# Fitting a nanobody to a Sphingomonas PEP-CTERM protein

A surface that mixes acids, bases and aromatic rings poses an awkward chemical problem: a binder must cover the nonpolar patches while finding partners for the polar groups it takes out of water. The target here, a PEP-CTERM sorting domain-containing protein from Sphingomonas sp. ID1715, presents such a surface, built mostly from strands.

Target sequence: MVSGFVVYETEGVAQPNNTYFLSYYGLVKSGELNVDGYKVTWGAGTRLTTSDGEPAYGTKLIDRFIVDAFEGGDALNGLPFRDGFLNWQDNEGQSIRGGDLPITQAHIDSYRDGVRGAIDWGLSNDAANRVTFELTRVTLSPAVPEPATWALMISGFGLLGATARRRLSLPSRV

Starting nanobody: EVQLVESGGGVVQPGGSLRLSCVASRIDADGVTMAWYRQTPGNQRDWLATIIIDGRIIYADSVKGRFTVSRDNAKNTVYLQMNSLRPEDTALYYCRDEMNHYWGQGTLVTVSS

Co-folded model of the target and the binder:
């Protein structure tokens, strides 16, 4: 079971040296990702990234909206937290233009090839150390009372193997 | 499983140079957007540079002019050439697959005065 939220501002300065990627720091006010009781907390260090017409494998041009942080989670079974992310994607390159952050439900829904996420622990890319999930509901709304602030409410379904489920659900042997 | 293995870190004097390598397995390094990051103790990983599938390279302002990225597709390897190194460049350096969000384990660079 996956749930969470991201509260972010849309008035900020990107770090652009690239016509494809615009990255924004300091715009996330708060957020949380919860996967079967494991929590990642998102704050000002969390990065927002947009890509518009990004070259992808097989010569496709794609669009993405990404929320990620390299901190905010506890170690799990002795493996340090490494990365927690959400990745919205449109393989047709028709979602956004020029690095706009989403401010409408239609905009966030235009990423039609889904929104996937993962949490990684440890120092290797062992699949047993990554939990992946797909979101089944995403709602974007103004975060009243603050102007130019938006809230993504998310929920979804984990694609957990037996090993990853065991890692998330431990009590240790007692 | 995708693996990214950094190497080439070491100890170097200020003003020196190092070349880091990131060898990819189970993905093609020219089939994804690849990036370099670094991390000092107590801080988040900082983005340094990105090489896009089409070969374009983007640098953070803090390293532009001193660091150069390249890719050797025959060796499935992305490189970071670091010149004019300073003590503040001391960090653990990581490569990352920006499309699938995979990290390497890192290689340590120490610039001692």
């Amino acid at each position: 079971m996956v749930s969470g939220f991201v509260v972010y501002e849309t008035e900020g300065v990107a770090q652009p040296n690239n016509t494809y990627f615009l990255s924004y720091y300091g715009l996330v006010k708060s957020g949380e990702l919860n996967v079967d009781g494991y929590k990642v907390t998102w704050g000002a260090g969390t990065r927002l990234t947009t890509s518009d017409g990004e070259p992808a494998y097989g010569t496709k041009l794609i669009d993405r909206f990404i929320v990620d942080a390299f901190e905010g989670g506890d170690a799990l079974n002795g493996l340090p937290f490494r990365d927690g992310f959400l990745n919205w994607q449109d393989n047709e390159g028709q979602s956004i233009r020029g690095g706009d952050l989403p401010i409408t439900q239609a905009h966030i829904d235009s990423y039609r090839d889904g929104v996937r996420g993962a949490i990684d622990w440890g120092l290797s890319n062992d699949a047993a150390n990554r939990v992946t999930f797909e979101l089944t509901r995403v709602t974007l709304s103004p975060a009243v009372p603050e102007p130019a602030t938006w809230a993504l409410m998310i929920s979804g379904f984990g694609l957990l193997g037996a090993t990853a489920r065991r890692r998330l659900s431990l009590p240790s042997r007692v | 499983e995708v693996q990214l293995v950094e190497s080439g870190g070491g100890v170097v004097q200020p003003g020196g140079s190092l070349r880091l390598s990131c060898v990819a397995s189970r993905i093609d390094a020219d089939g994804v957007t690849m990036a370099w990051y670094r991390q000092t103790p107590g801080n988040q990983r900082d983005w340094l540079a990105t090489i896009i599938i089409d070969g374009r390279i983007i640098y953070a302002d803090s390293v532009k002019g001193r660091f150069t990225v390249s890719r050797d597709n025959a060796k499935n390897t992305v490189y970071l050439q670091m010149n004019s190194l300073r003590p503040e460049d001391t960090a653990l350096y990581y490569c990352r697959d920006e499309m699938n969000h995979y990290w390497g384990q890192g290689t340590l660079v120490t610039v001692s005065s």

All structures here are models, and every gain or loss of binding comes from computation, not experiment. Residues are numbered sequentially along each chain, without an antibody scheme. Each candidate carries mutations in the binder and is compared with the baseline, the best design so far.

## The CDR loops and the charged patch

Candidate 1 combines Ile53→Leu and Arg96→Asn. In CDR2, Ile53 rests against target Pro55 and Ala56. In CDR3, Arg96 forms salt bridges with target Asp68 and Asp83, touches Phe70 and lies near the like charge of Arg47. The modelled interaction gets much weaker, and no reliable binding pose emerges. Asparagine has neither the reach nor the charge of arginine, a plausible cause, although leucine may contribute.

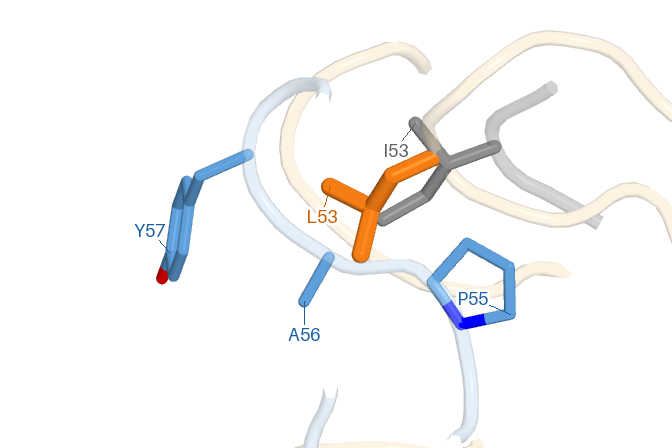
Ile53→Leu, with the old side chain gray, the new one orange, and target Pro55, Ala56 and Tyr57 blue. The close-ups each come from a single predicted structure, whose polar contacts are dashed; some don't hold up in repeat predictions, and the text doesn't count them.

Candidate 2 pairs Ile53→Gln, at the same nonpolar contact, with Glu98→Pro. In CDR3, Glu98 makes a salt bridge to target Arg47 and a hydrogen bond from its backbone to target Arg64. The pair is expected to reduce affinity sharply. The binder cannot be placed with confidence; proline removes a charge and constrains the backbone, and either could unsettle the loop.

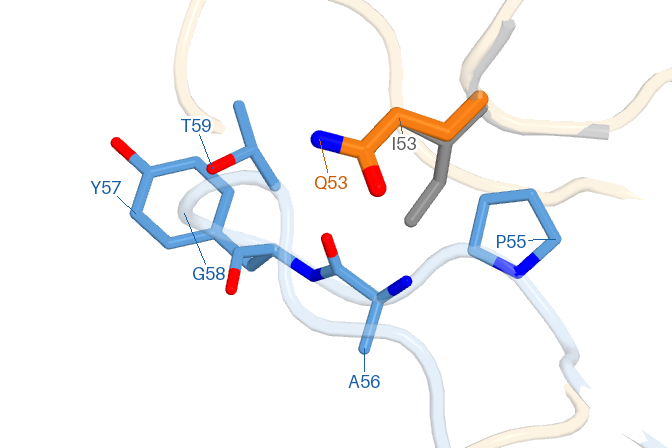
Ile53→Gln, overlaid on the baseline pose beside target Pro55, Ala56 and Tyr57.

Candidate 3 introduces Thr33→Phe in CDR1 and Ile58→Tyr in CDR2. Thr33 hydrogen-bonds to target Glu54, while Ile58 leans on target Asn18. The modelled interface deteriorates. Phe33 meets target Phe21 and Glu54, and Tyr58 spans target Asn18 to Tyr20, but the threonine's hydrogen bond disappears. Framework Tyr37 and Arg45 also lose contacts with target Phe70 and Arg82, respectively, suggesting that the rings shift the whole binder.

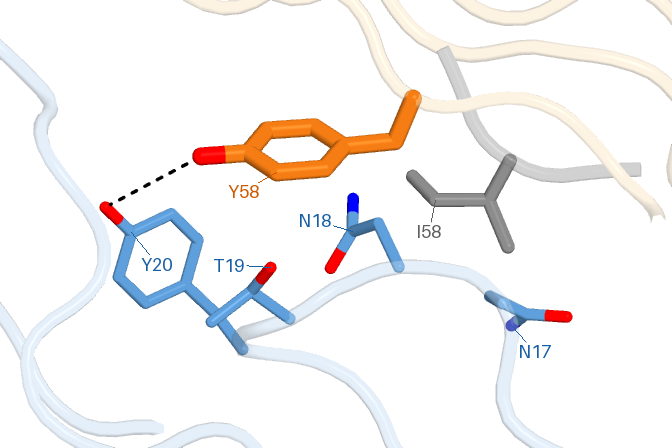
Ile58→Tyr beside target Asn17, Asn18, Thr19 and Tyr20.

Candidate 4 makes Ile52→Leu and Asp54→Leu in CDR2. Both original residues touch target Pro55, and Ile52 also reaches target Tyr20. This candidate is far inferior by the score. Without a dependable pose the cause is uncertain, but altered branching or the loss of a polar group may distort the loop.

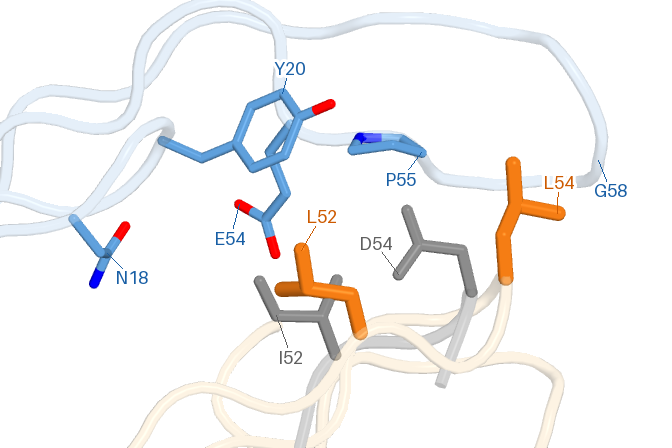
Ile52→Leu and Asp54→Leu near target Tyr20, Glu54 and Pro55.

Candidate 5 carries Thr33→Tyr alone, replacing the hydrogen-bond partner of target Glu54. The mutation is predicted to be harmful. Tyr33 contacts target Phe21 but does not preserve that bond, and binder Ile52, Ile53 and Arg45 lose packing against target Pro55, Ala56 and Arg82, respectively. Together with candidate 3, this suggests that a small hydroxyl-bearing residue fits here better than a ring.

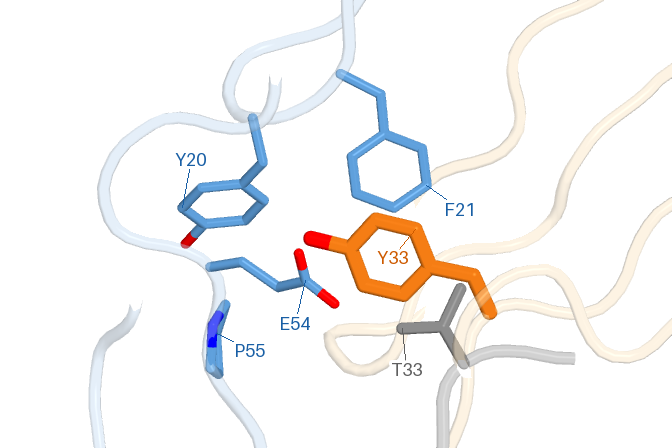
Thr33→Tyr among target Tyr20, Phe21, Glu54 and Pro55.

Candidate 6 joins Asp28→Gly to Glu98→Met. Asp28, in CDR1, has no persistent partner, whereas Glu98 pairs with target Arg47. Predicted affinity falls steeply, leaving no trustworthy pose. Neutral methionine cannot sustain the salt bridge, which is the likelier explanation, though glycine could also loosen CDR1.

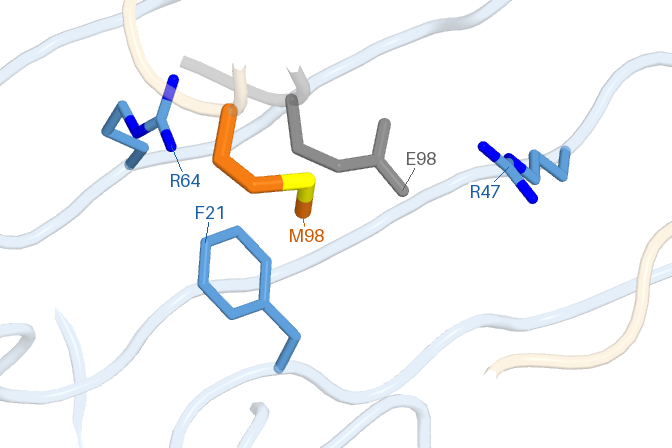
Glu98→Met near target Phe21, Arg47 and Arg64.

## The edge around target Pro55

Candidate 7 makes Tyr59→Phe at a CDR2 position with no lasting target contact. The mutation is predicted to be harmless, with essentially no change. Phe59 likewise stays out of contact, so the hydroxyl appears dispensable. The baseline keeps its tyrosine.

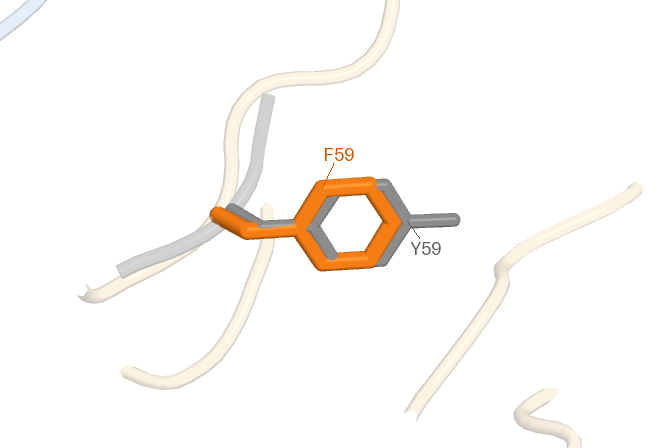
Tyr59→Phe, with no target residue near enough to draw.

Candidate 8 uses Ile53→Phe to enlarge the side chain lying against target Pro55 and Ala56. The modelled interface deteriorates severely, and no convincing arrangement is found. Because the mutation stands alone, position 53 itself is sensitive; the rigid ring is probably too bulky for this edge.

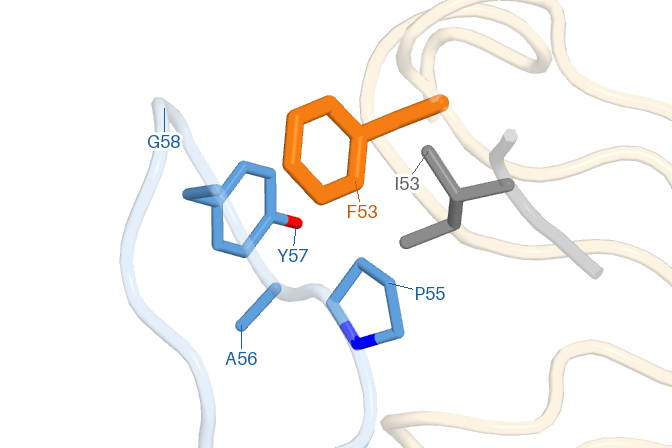
Ile53→Phe beside target Pro55, Ala56, Tyr57 and Gly58.

Candidate 9 combines Gly31→Ser in CDR1 with Asp54→Ser. Gly31 only grazes target Tyr57, and Asp54 rests on target Pro55. The result is inferior by the score. Ser31 still just brushes Tyr57, Ser54 has no stable contact, and binder Tyr37, Arg45 and Ile52 lose packing, although Trp47 now reaches target Asn17. Serine may be too short at position 54, but the effects are not separated.

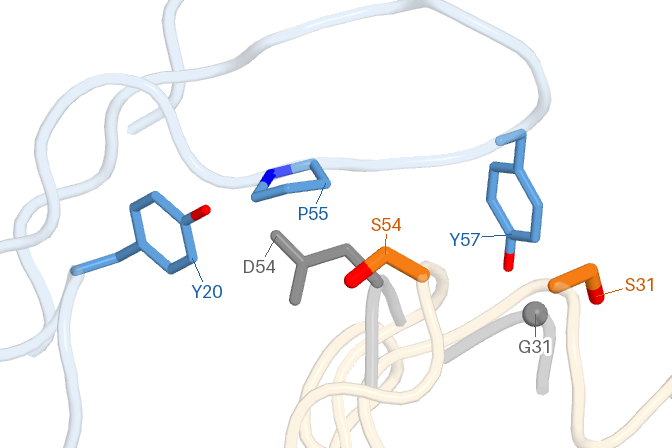
Asp54→Ser and Gly31→Ser with target Tyr20, Pro55 and Tyr57.

## The CDR3 charges and the CDR2 turn

Candidate 10 makes only Arg96→Gly, removing the side chain that bridges target Asp68 and Asp83 and touches Phe70. This is expected to reduce affinity greatly. No reliable pose remains, consistent with arginine anchoring the acidic pair, though added backbone flexibility may also matter.

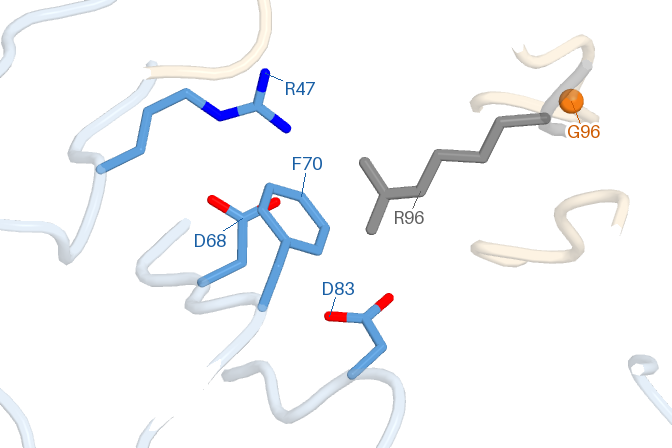
Arg96→Gly among target Arg47, Asp68, Phe70 and Asp83.

Candidate 11 alters neighbours that both touch target Pro55, through Ile53→His and Asp54→Thr. The modelled interaction gets weaker. His53 keeps the packing on target Pro55 and Ala56 and hydrogen-bonds to the backbone of target Ala56 and Gly58. However, Thr54 loses contact, and framework Tyr37 and Arg45 give up contacts with target Phe70 and Arg82. New hydrogen bonds apparently need not repay losses elsewhere.

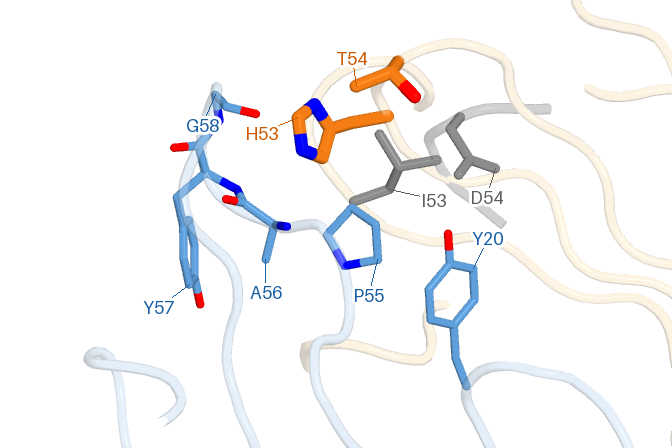
Ile53→His and Asp54→Thr near target Tyr20, Pro55, Ala56 and Gly58.

Candidate 12 places Glu98→Tyr and His101→Leu in CDR3. Glu98 is the partner of target Arg47; His101 lies against target Phe85 and bonds through its backbone to target Arg130. The combination is predicted to be very harmful, and its pose is unresolved. Losing the acid beside the target's arginines is a reasonable explanation, but the histidine may matter too.

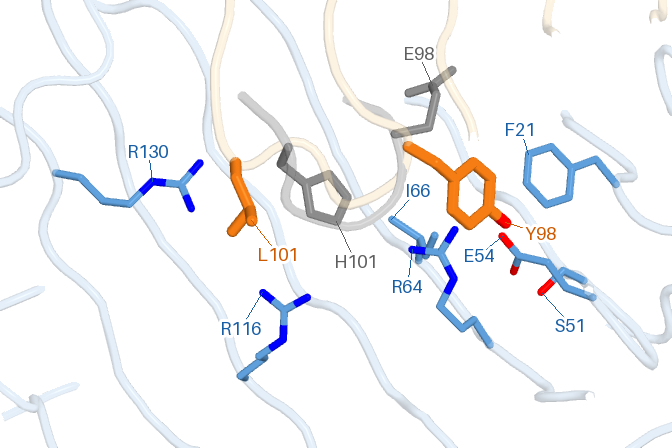
His101→Leu and Glu98→Tyr, overlaid on the baseline pose near target Arg64, Ile66 and Arg130.

Candidate 13 applies Arg96→Lys and Glu98→Ile to the residues that pair with the target's aspartates and Arg47. It is far inferior by the score, with no credible placement. Lysine retains a positive charge but lacks arginine's broad hydrogen-bonding group, and isoleucine is uncharged, so either could disrupt the network.

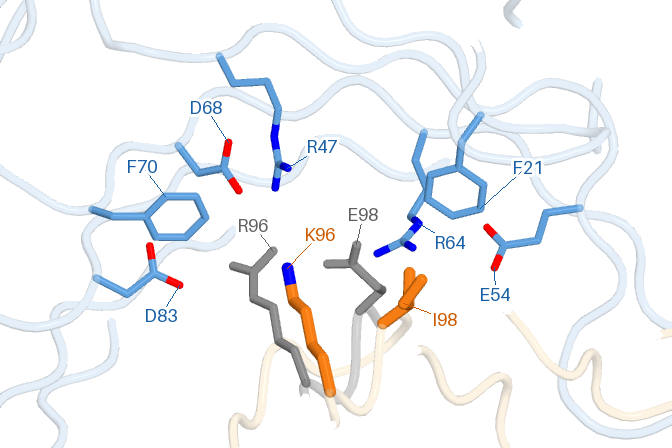
Arg96→Lys and Glu98→Ile among target Arg47, Arg64, Asp68 and Asp83.

Candidate 14 makes Asp54→Asn, exchanging the acid beside target Pro55 for an amide of similar size. The mutation is expected to enhance affinity. Asn54 hydrogen-bonds to target Tyr20, and binder Ile52 gains contact with target Phe21. Keeping the shape while removing the charge may make this position easier to tuck against the target. This candidate becomes the baseline.

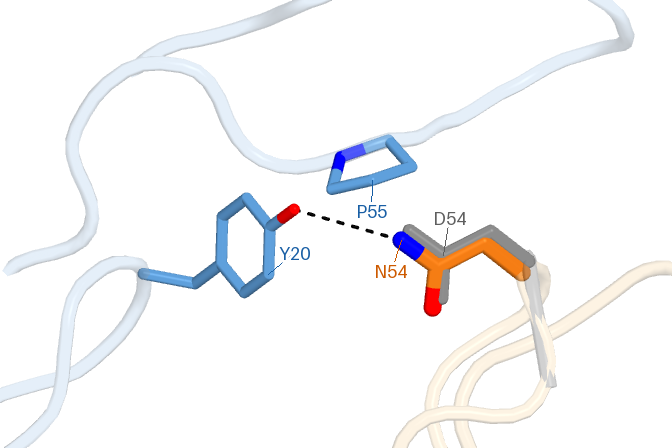
Asp54→Asn beside target Tyr20 and Pro55.

Candidate 15 introduces His101→Lys. In the new baseline, His101 sits against target Ile66 and Phe85, hydrogen-bonds to target Asn87 and keeps its backbone bond to target Arg130. The modelled interaction becomes far weaker, and the binder finds no well-defined position. A flexible cation probably substitutes poorly for a polar ring, especially near the target's arginines.

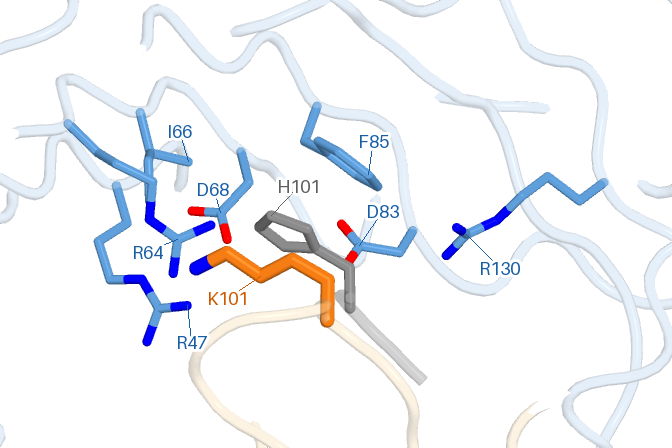
His101→Lys near target Arg64, Ile66, Phe85 and Arg130.

## The surfaces around target Asn18 and Tyr57

Candidate 16 combines Gly31→Ser with Ile58→Asp. Gly31 currently has no regular partner, and Ile58 touches target Asn18. The modelled interface improves. Ser31 settles against target Tyr57 with a backbone-to-backbone hydrogen bond, and binder Val32 and Met99 also gain contact with that tyrosine. Asp58 hydrogen-bonds to target Asn18, and Thr33 recovers its bond to target Glu54. Aspartate plausibly suits this polar strand, but neither mutation can take sole credit, and Ser31 made no such bond in candidate 9. Both join the baseline.

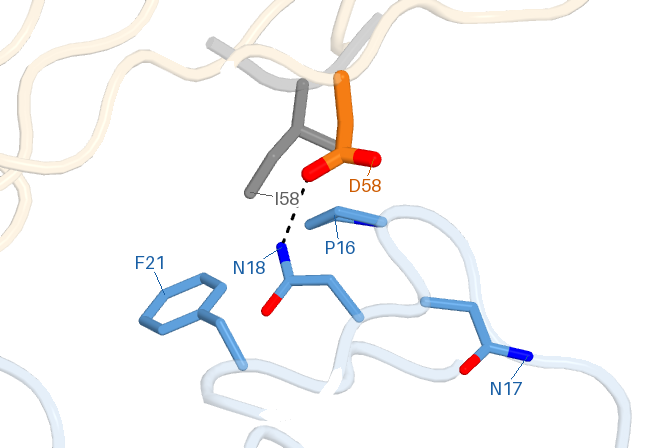
Ile58→Asp beside target Pro16, Asn17, Asn18 and Phe21.

Candidate 17 makes Ile53→Thr and Arg56→Val in CDR2. Ile53 still contacts target Pro55 and Ala56, while Arg56 merely skims target Asn18 and Tyr20. The pair is predicted to be helpful and is carried forward. Thr53 touches target Pro55 and hydrogen-bonds to its backbone, and Val56 nestles against target Asn18 and Tyr20. Binder Thr50 and Asp58 reach target Pro16, and Gln44 meets target Glu71. Compact, branched side chains may let the loop sit closer, though their separate contributions are unknown.

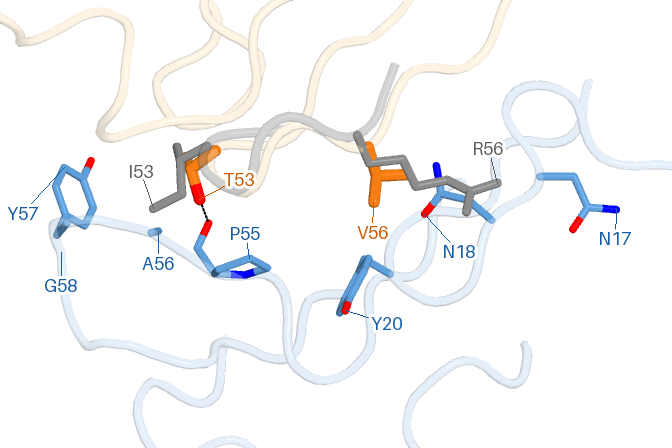
Ile53→Thr and Arg56→Val with target Asn18, Tyr20, Pro55 and Ala56.

Candidate 18 pairs Asn54→Asp with Met99→Phe. Asn54 bonds to target Tyr20 and touches Pro55; Met99, in CDR3, contacts target Glu54, Tyr57 and Arg64 and bonds through its backbone to target Arg116. Predicted affinity is about unchanged, so the baseline stands. Phe99 adds packing with target Ala56 and Ile62 and a backbone bond to target Arg64. Asp54 keeps the bond to target Tyr20, which Ile52 now touches, while Thr50 leaves target Pro16. That bond therefore does not require an amide. The mutations may offset each other or both be neutral here; the contacts do not say which.

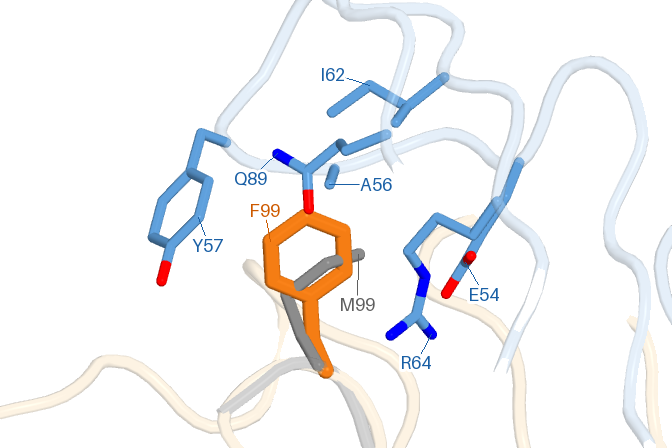
Met99→Phe among target Glu54, Ala56, Tyr57, Ile62 and Arg64.

## The whole interface

The best design is candidate 17, which carries Gly31→Ser, Ile53→Thr, Asp54→Asn, Arg56→Val and Ile58→Asp. It is far superior to the start by the score, and its interface is predicted with confidence.

Final nanobody: EVQLVESGGGVVQPGGSLRLSCVASRIDADSVTMAWYRQTPGNQRDWLATIITNGVIDYADSVKGRFTVSRDNAKNTVYLQMNSLRPEDTALYYCRDEMNHYWGQGTLVTVSS

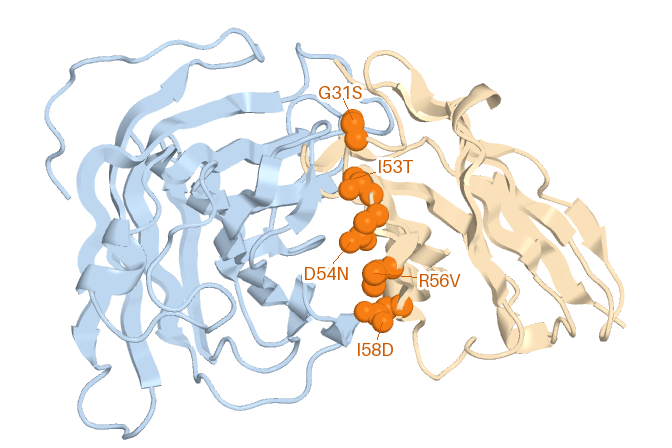
The final complex, with the target pale blue, the binder pale orange and the side chains that differ from the start as orange spheres.

The predictions favor conserving the CDR3 core: Arg96 for target Asp68 and Asp83, Glu98 for target Arg47, and the polar ring of His101 for target Ile66, Phe85 and Asn87. Every candidate that replaces one of these fares much worse, although Glu98 is never changed alone. Framework Tyr37, Arg45 and Trp103 complete the modelled interface around target Phe70 and Arg82, and losses there repeatedly accompany weaker predicted binding.

Around that core, the predictions favor modest side chains: serine at 31 beside target Tyr57, threonine at 33 for target Glu54, threonine at 53 for the backbone of target Pro55, asparagine at 54 for target Tyr20 (or aspartate, alongside Phe99), and valine at 56 and aspartate at 58 around target Asn18. They argue against rings at 33 and 53, lysine at 101, and local gains that come at the expense of the framework's contacts.